# Mutating a minibinder against a Mucilaginibacter DUF892 family protein

Target sequence: MAIEPSHRTDPAVLKHLFTHNLNKLYYGKLYIKNNLPHLTETASFKALQLALQELHDDVEKHLARLEEIYKVMNITPSDEECIPVKAIFKETFALEKKGIGMELLGDMNIMLYMQLIEHININAFRMLRILAKALKLEDMEQLLLESFDESIDDDRLFMLITNEYLSTQGYDEIA

Starting binder sequence: SIAEELQDVLALKVELYRGWKRAADARRARLARGASSPRELYRAYERSRRITKRRFRAEMDRLDARFAELRRLRRR

Modelled complex:
């Protein structure tokens, strides 16, 4: 569809798109919240456990901000499939039962896949912010920006741990 | 062991990060008093993170230096 700026005057379509993506993000966050405690229990080193706890705390803050958005818009959440989020958790859980000295592999997978989860959320907040700006929803923009910034912070935290983890396990080889 | 010390330092870095997040949140709550617009609320958020970061960066720099030193000692 060729889109000219003057033909983007149907805010009802944009509001529907915003609401649809808001629901997908909210449901995805609920899924993450419900499944993070299990990952924290399976993580084998303190720094990863603490990072997963921080991510859980941030997910709680994000859910609270999303609930404020629903309140301001006078709508209720509607279930939407969060297929990419569920698929990433499925892959993360698939390796946790390897056993037999495979704690390193399980921990590395958690760190990898949580960064992927954060990138999905970063992009979702970015898309919602773009739509909120187009709809002139200033109240939504502030909440989405704060959640976006926190998701960037969490991605950086997991990247920090990933970069330094092998050194803590005795693997200091550099090619 | 040096590996255990490296693990301890990495955990301390994560604890410091979490402490910075808590300090920034607390400061934001104070700076946001009297804010009347979304832009003012976001500015309070940004400012609180900037103001609290200096102390935690200095402490993080110390942990980074300790981590690097432990890595050097293990290579010997």

The site on this DUF892 family protein is mostly helical. Target A47, L50, L157 and I161 form a nonpolar patch, beside an acidic stretch that includes target E54, D58, E146, E150 and D153. The 76-residue binder lays two helices across this surface.

All structures and effects on binding here come from computation, not experiment. Each mutant is made from and compared with the template, the best design so far, which is initially the starting binder. Residues belong to the binder unless marked as the target's.

## The middle of helix 1 and the ends of helix 2

What happens when V14E, R22S and L41P are combined? The mutant is expected to be a much weaker binder. In the template, V14 sits in the nonpolar patch, R22 pairs with target E54, and L41 rests against target Q142. The mutant cannot be placed reliably, so its contacts are unknown. Burying a carboxylate, removing a salt bridge and putting proline in a helix could each contribute.

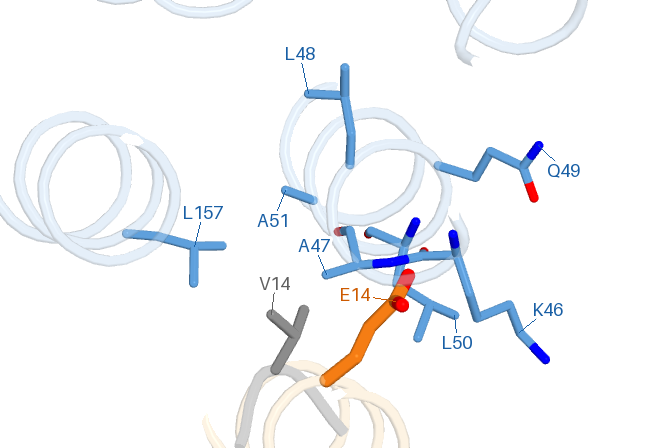
V14E overlaid on the template's pose near target A47, L50, A51 and L157, with the old side chain gray, the new one orange and target residues blue. Dashes in these pictures mark polar contacts in a single prediction; the text goes by what most predictions agree on, which may be fewer bonds.

How does A3D with F67L fare? The pair is predicted to be deleterious. Position 3 only grazes the target in either form. F67 lies against target E164, S167 and T168, whereas leucine just brushes E164, and R71 switches its salt bridge from target D172 to E164. Losing the ring's broad surface is a plausible cost.

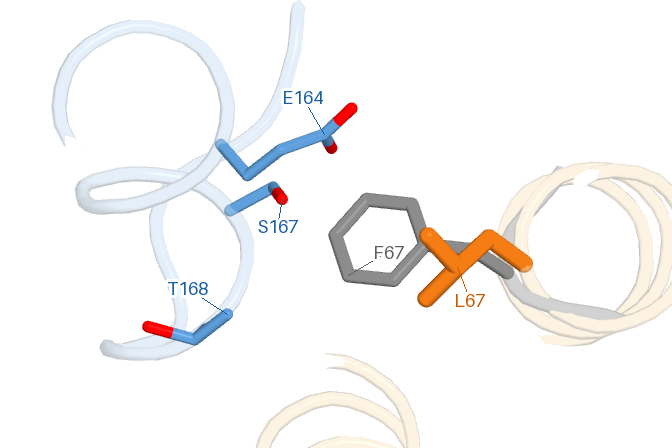
F67L beside target E164, S167 and T168.

What is the effect of P38N plus R49K? A weaker binder is expected. P38's contact with target E138 disappears, as does R49's salt bridge to target D153, and L41 and Y45 also lose packing. Lysine keeps the charge but may lack the reach and hydrogen-bonding geometry of arginine.

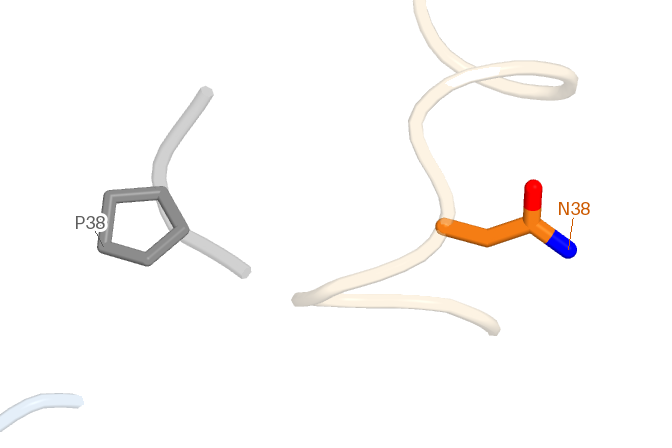
P38N, with the template overlaid on the mutant's pose.

Where do V14Y, L41Y and Y42M lead? Together they are predicted to be deleterious. Y14 hydrogen-bonds to the backbone of target L50 but gives up valine's packing with target A47, A51 and I161. Y41 adds a hydrogen bond to target E146, while position 42 shifts from target L145 to Q142. The new polar bonds may not repay a poorer fit in the nonpolar patch.

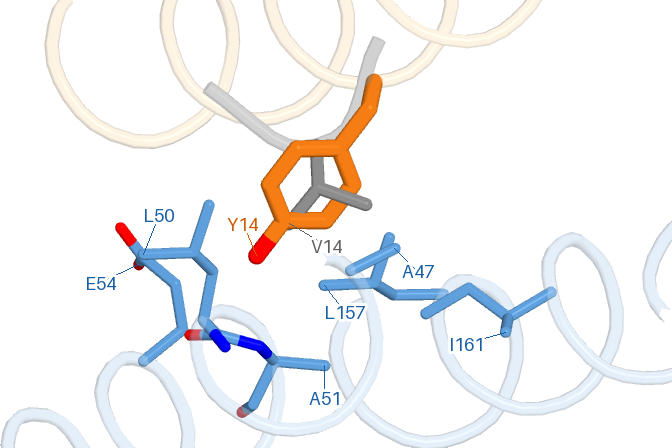
V14Y among target A47, L50, A51, L157 and I161.

What do K13R, R28G and F67H do together? This mutant is expected to bind more weakly. R13 preserves the salt bridge to target E164, but glycine removes the one from position 28 to target E146. Histidine at 67 keeps only target E164 of phenylalanine's partners. The losses at 28 and 67 seem likelier causes than the conservative change at 13.

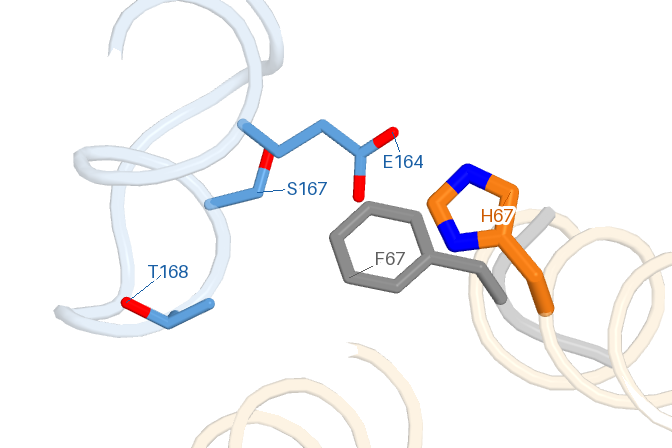
F67H near target E164, S167 and T168.

## The acidic stretch and the edges of the site

How does the design respond to R18K, D25L and R49E? The combination is predicted to be strongly deleterious. K18 still touches target E54 but loses arginine's salt bridges to target E54 and D57 and its hydrogen bond to target Q53. L25 trades a salt bridge with target K61 for packing against target E150. E49 no longer engages target D153, which carries the same charge. Removing so much charge pairing probably explains the result.

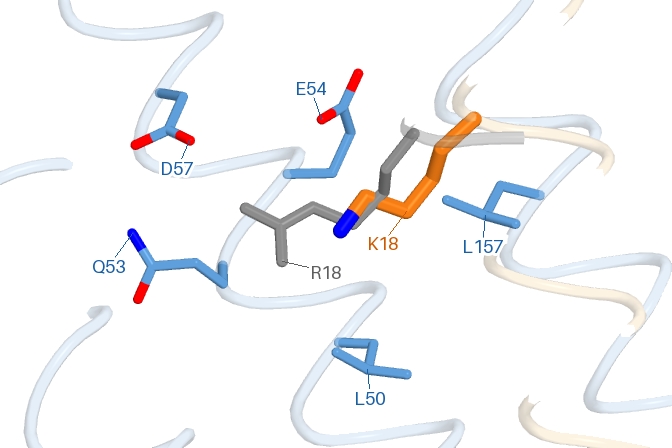
R18K with target Q53, E54 and D57.

What about L41F with Y42F? The expectation is a weaker binder. Both positions keep their partners, target Q142 and L145 respectively, while F41 adds target E146 and F42 adds target Q142. Elsewhere, R22 loses its salt bridge to target E54. The local contacts do not explain the decline.

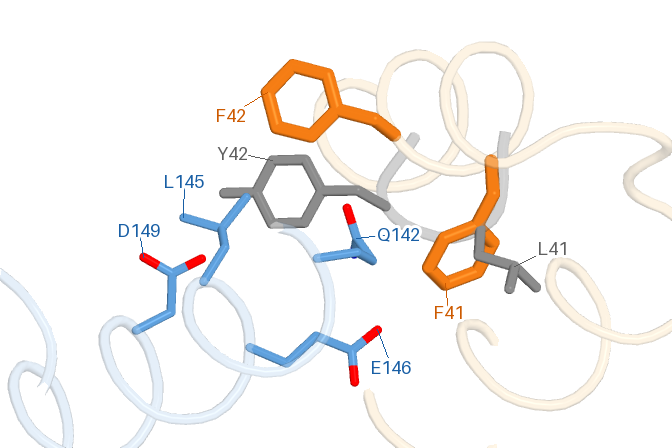
L41F and Y42F against target Q142, L145, E146 and D149.

What follows from R74M and R75W? These mutations are predicted to be neutral, and the template stays as it is. M74 remains against target G170 but loses the hydrogen bond to the backbone of target S167. W75 settles onto target D172 and I174, which arginine only skims, while R71 loses its salt bridge to target D172. Gains and losses may roughly cancel.

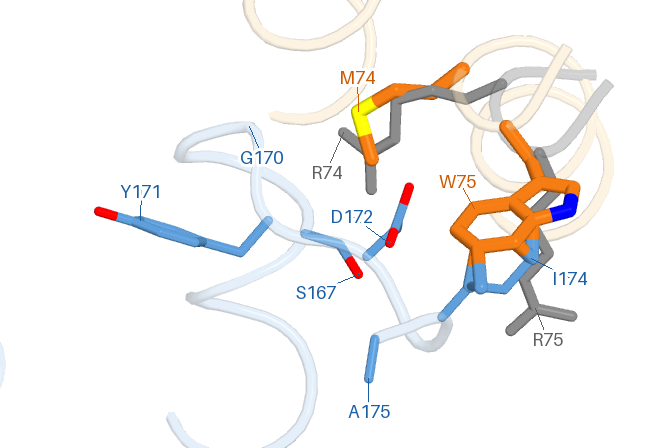
R74M and R75W near target S167, G170, D172 and I174.

How does E15R with R49H compare? It is expected to be a weaker binder. Position 15 still lies on target L50, but now brings a positive charge near target K46. Histidine at 49 loses the link to target D153, and P38, L41 and Y45 shed contacts too. Both repulsion and a loosened helix 2 could be responsible.

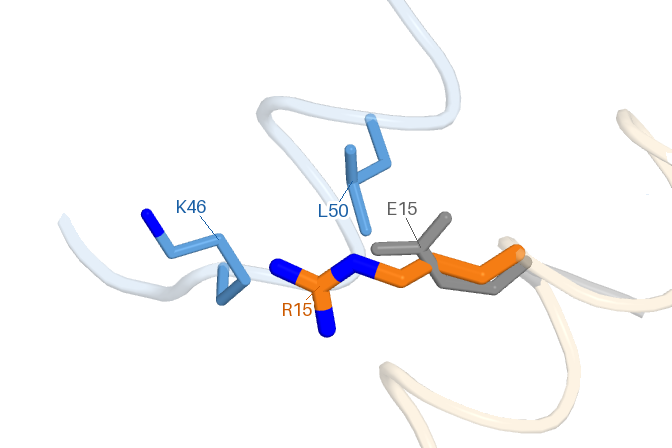
E15R beside target K46 and L50.

What if R22Y and R49Y are introduced together? The predicted effect is strongly deleterious. Y22 has no stable partner, and Y49 lies against target L145 and E146, so the arginines' salt bridges to target E54 and D153 are both gone. Neutral rings appear to be poor substitutes for these charge pairs.

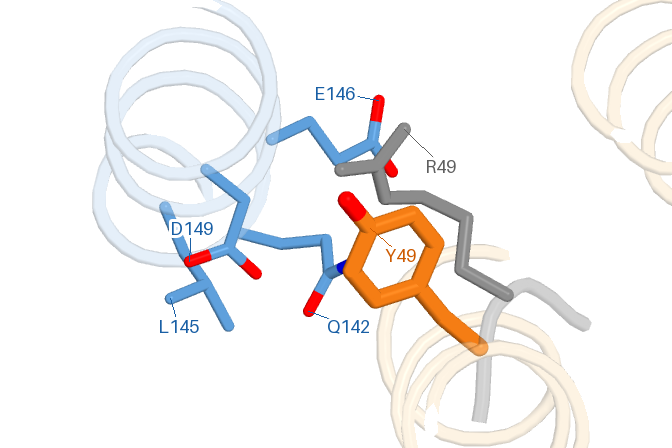
R49Y near target Q142, L145, E146 and D149, with the template overlaid on the mutant's pose.

## Along the face of helix 1

What comes of Q7M with Y17H? The pair is predicted to be beneficial, and this mutant becomes the template. M7 gives up glutamine's hydrogen bond to the backbone of target T168, but still packs there and also reaches target F45 and Y165. Such aromatic rings suit a flexible, nonpolar side chain.

H17 keeps target L157 while dropping tyrosine's contacts with target E54, D153 and D154. Meanwhile, K21 gains a salt bridge to target D153, and the binder's Y45 hydrogen-bonds to target E150. The smaller ring may make room for these interactions, although neither mutation is tested alone.

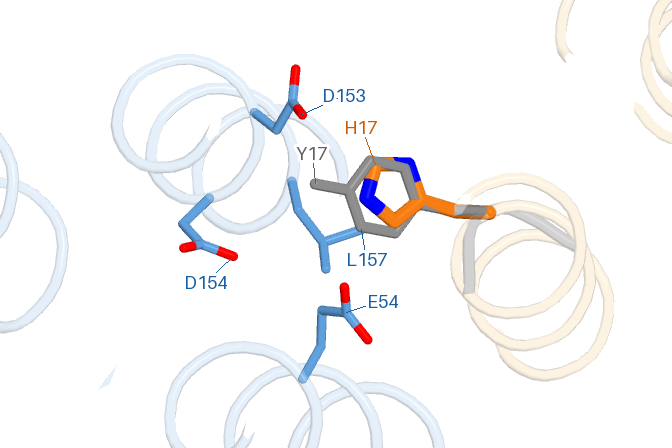
Y17H with target E54, D153, D154 and L157.

How do L10F, H17F and R28H affect this template? A much weaker binder is expected. F10 extends leucine's contacts to target F45, I161, Y165 and T168, but M7 loses target Y165. F17 adds contact with target D153, while K21's salt bridge moves from there to target D154. H28 scarcely reaches target E146, arginine's salt-bridge partner. That loss may matter, and the new phenyl rings may displace useful neighbors.

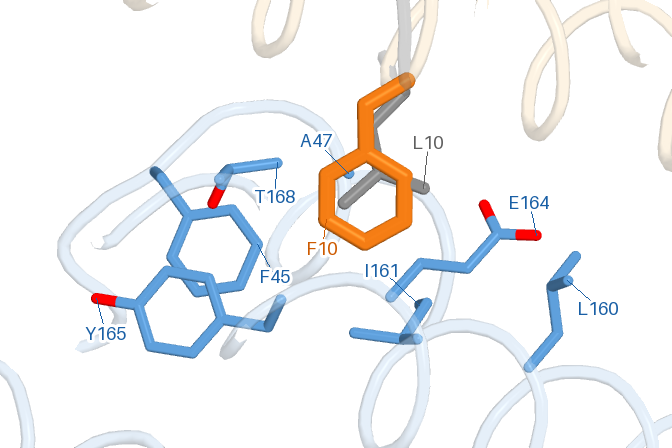
L10F among target F45, A47, I161, E164, Y165 and T168.

What results from R28P plus R75M? The mutations are predicted to be deleterious. Position 75 remains marginal to the interface. P28 loses the salt bridge to target E146, and the binder's Y45 loses packing with target E150. Proline, which can also distort a helix, is the likelier cause.

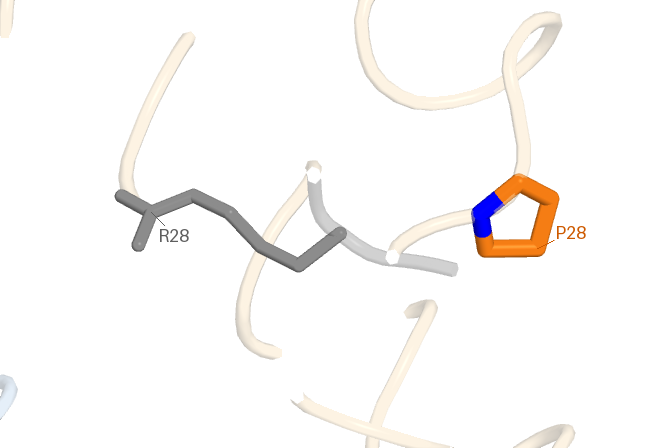
R28P, with the template superimposed on the mutant's pose.

What is the outcome of A3N, A11Y and E15Y? Predicted binding is about unchanged, and the mutations are not carried forward. Position 3 stays at the fringe. Y11 keeps target K46 and exchanges target A47 for L50, while Y15 rests on target L50 just as glutamate does. These positions seem to accommodate larger side chains without a net gain.

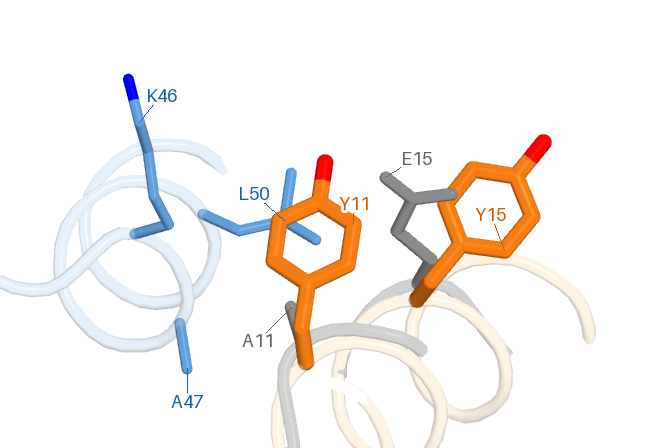
A11Y and E15Y beside target K46, A47 and L50.

## The aromatic residues of helix 2 and their surroundings

How do P38S, L41N and Y42Q perform? They are predicted to be highly deleterious. In the template, P38 meets target E138 and D139, L41 meets target Q142, and Y42 covers target L145 and E146 while hydrogen-bonding to target D149. None of the replacements holds a lasting contact. Even this largely polar surface seems to favor side chains with nonpolar bulk.

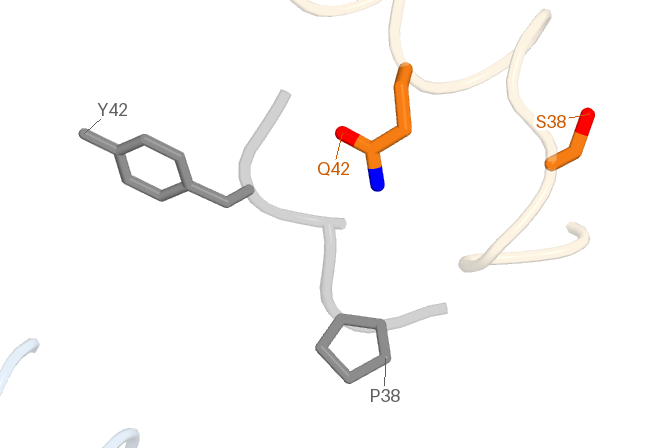
P38S and Y42Q, with the template overlaid on the mutant's pose.

What happens with E15D and F67W? The mutant is expected to be a weaker binder. Aspartate, one methylene shorter than glutamate, almost loses touch with target L50. W67 retains phenylalanine's partners, target E164, S167 and T168. The shorter reach at 15 may be the cost, though a poorer fit of tryptophan cannot be excluded.

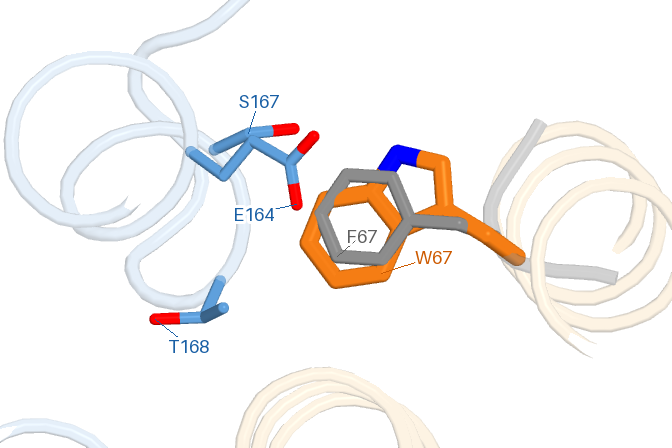
F67W against target E164, S167 and T168.

How does V14P with Y45F turn out? The prediction is a much weaker binder. P14 stays in the nonpolar patch but loses target I161, and L6, M7 and L10 each lose a contact. The binder's F45 still lies on target E146, without tyrosine's hydrogen bonds to target E146 and E150 or its packing on the latter. Proline lacks a backbone NH and may disrupt the middle of helix 1.

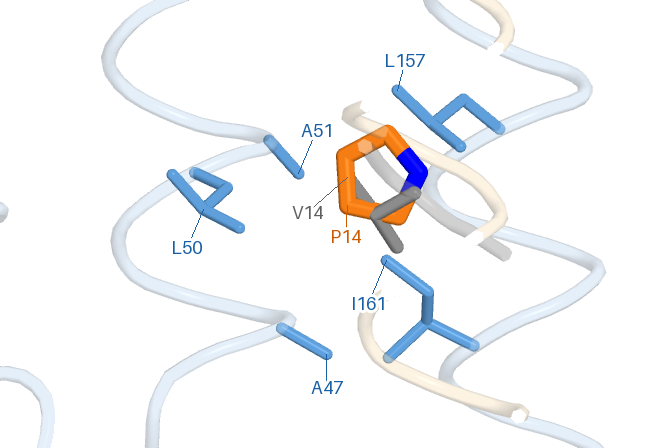
V14P among target A47, L50, A51, L157 and I161.

What do K21R, R28Y and Y45F produce? They are predicted to be beneficial, and all three enter the template. R21 keeps lysine's salt bridges to target E54, D58 and D153 and adds target E150, despite lying near target K61. Its broad guanidinium group plausibly suits this cluster of carboxylates. Y28 replaces the salt bridge to target E146 with a hydrogen bond and packing, suggesting that contact matters more than charge here.

The binder's F45 loses tyrosine's hydrogen bonds but lies across target E146, D149 and E150. Y45F thus appears in both a beneficial and a deleterious combination, and its own effect remains unresolved.

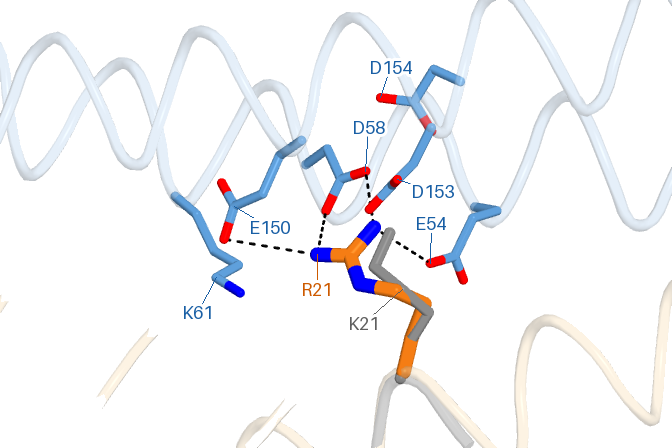
K21R with target E54, D58, K61, E150 and D153.

## The whole interface

The best design overall carries Q7M, Y17H, K21R, R28Y and Y45F.

Its sequence: SIAEELMDVLALKVELHRGWRRAADARYARLARGASSPRELYRAFERSRRITKRRFRAEMDRLDARFAELRRLRRR

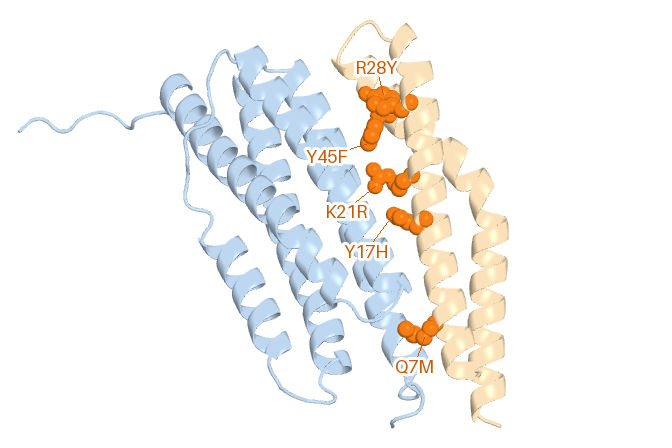
The final complex, with the target pale blue, the binder pale orange and side chains that differ from the start as orange spheres.

Because every mutant combines mutations, preferences at single positions are inferences. On the nonpolar side of the site, the predictions favor methionine at 7 against target F45 and Y165, leucine at 10, compact valine at 14 and histidine at 17. Over the acidic stretch, they favor arginines at 18, 21, 22 and 49, with a side chain at 28, such as tyrosine, that engages target E146. Along helix 2, they favor the packing of P38, L41 and Y42, an aromatic ring at 45 and phenylalanine at 67.

Positions 3, 11, 74 and 75 appear more tolerant. The predictions disfavor new prolines within the helices, charge or bulk at 14, polar replacements across 38, 41 and 42, and giving up the salt bridge between R49 and target D153.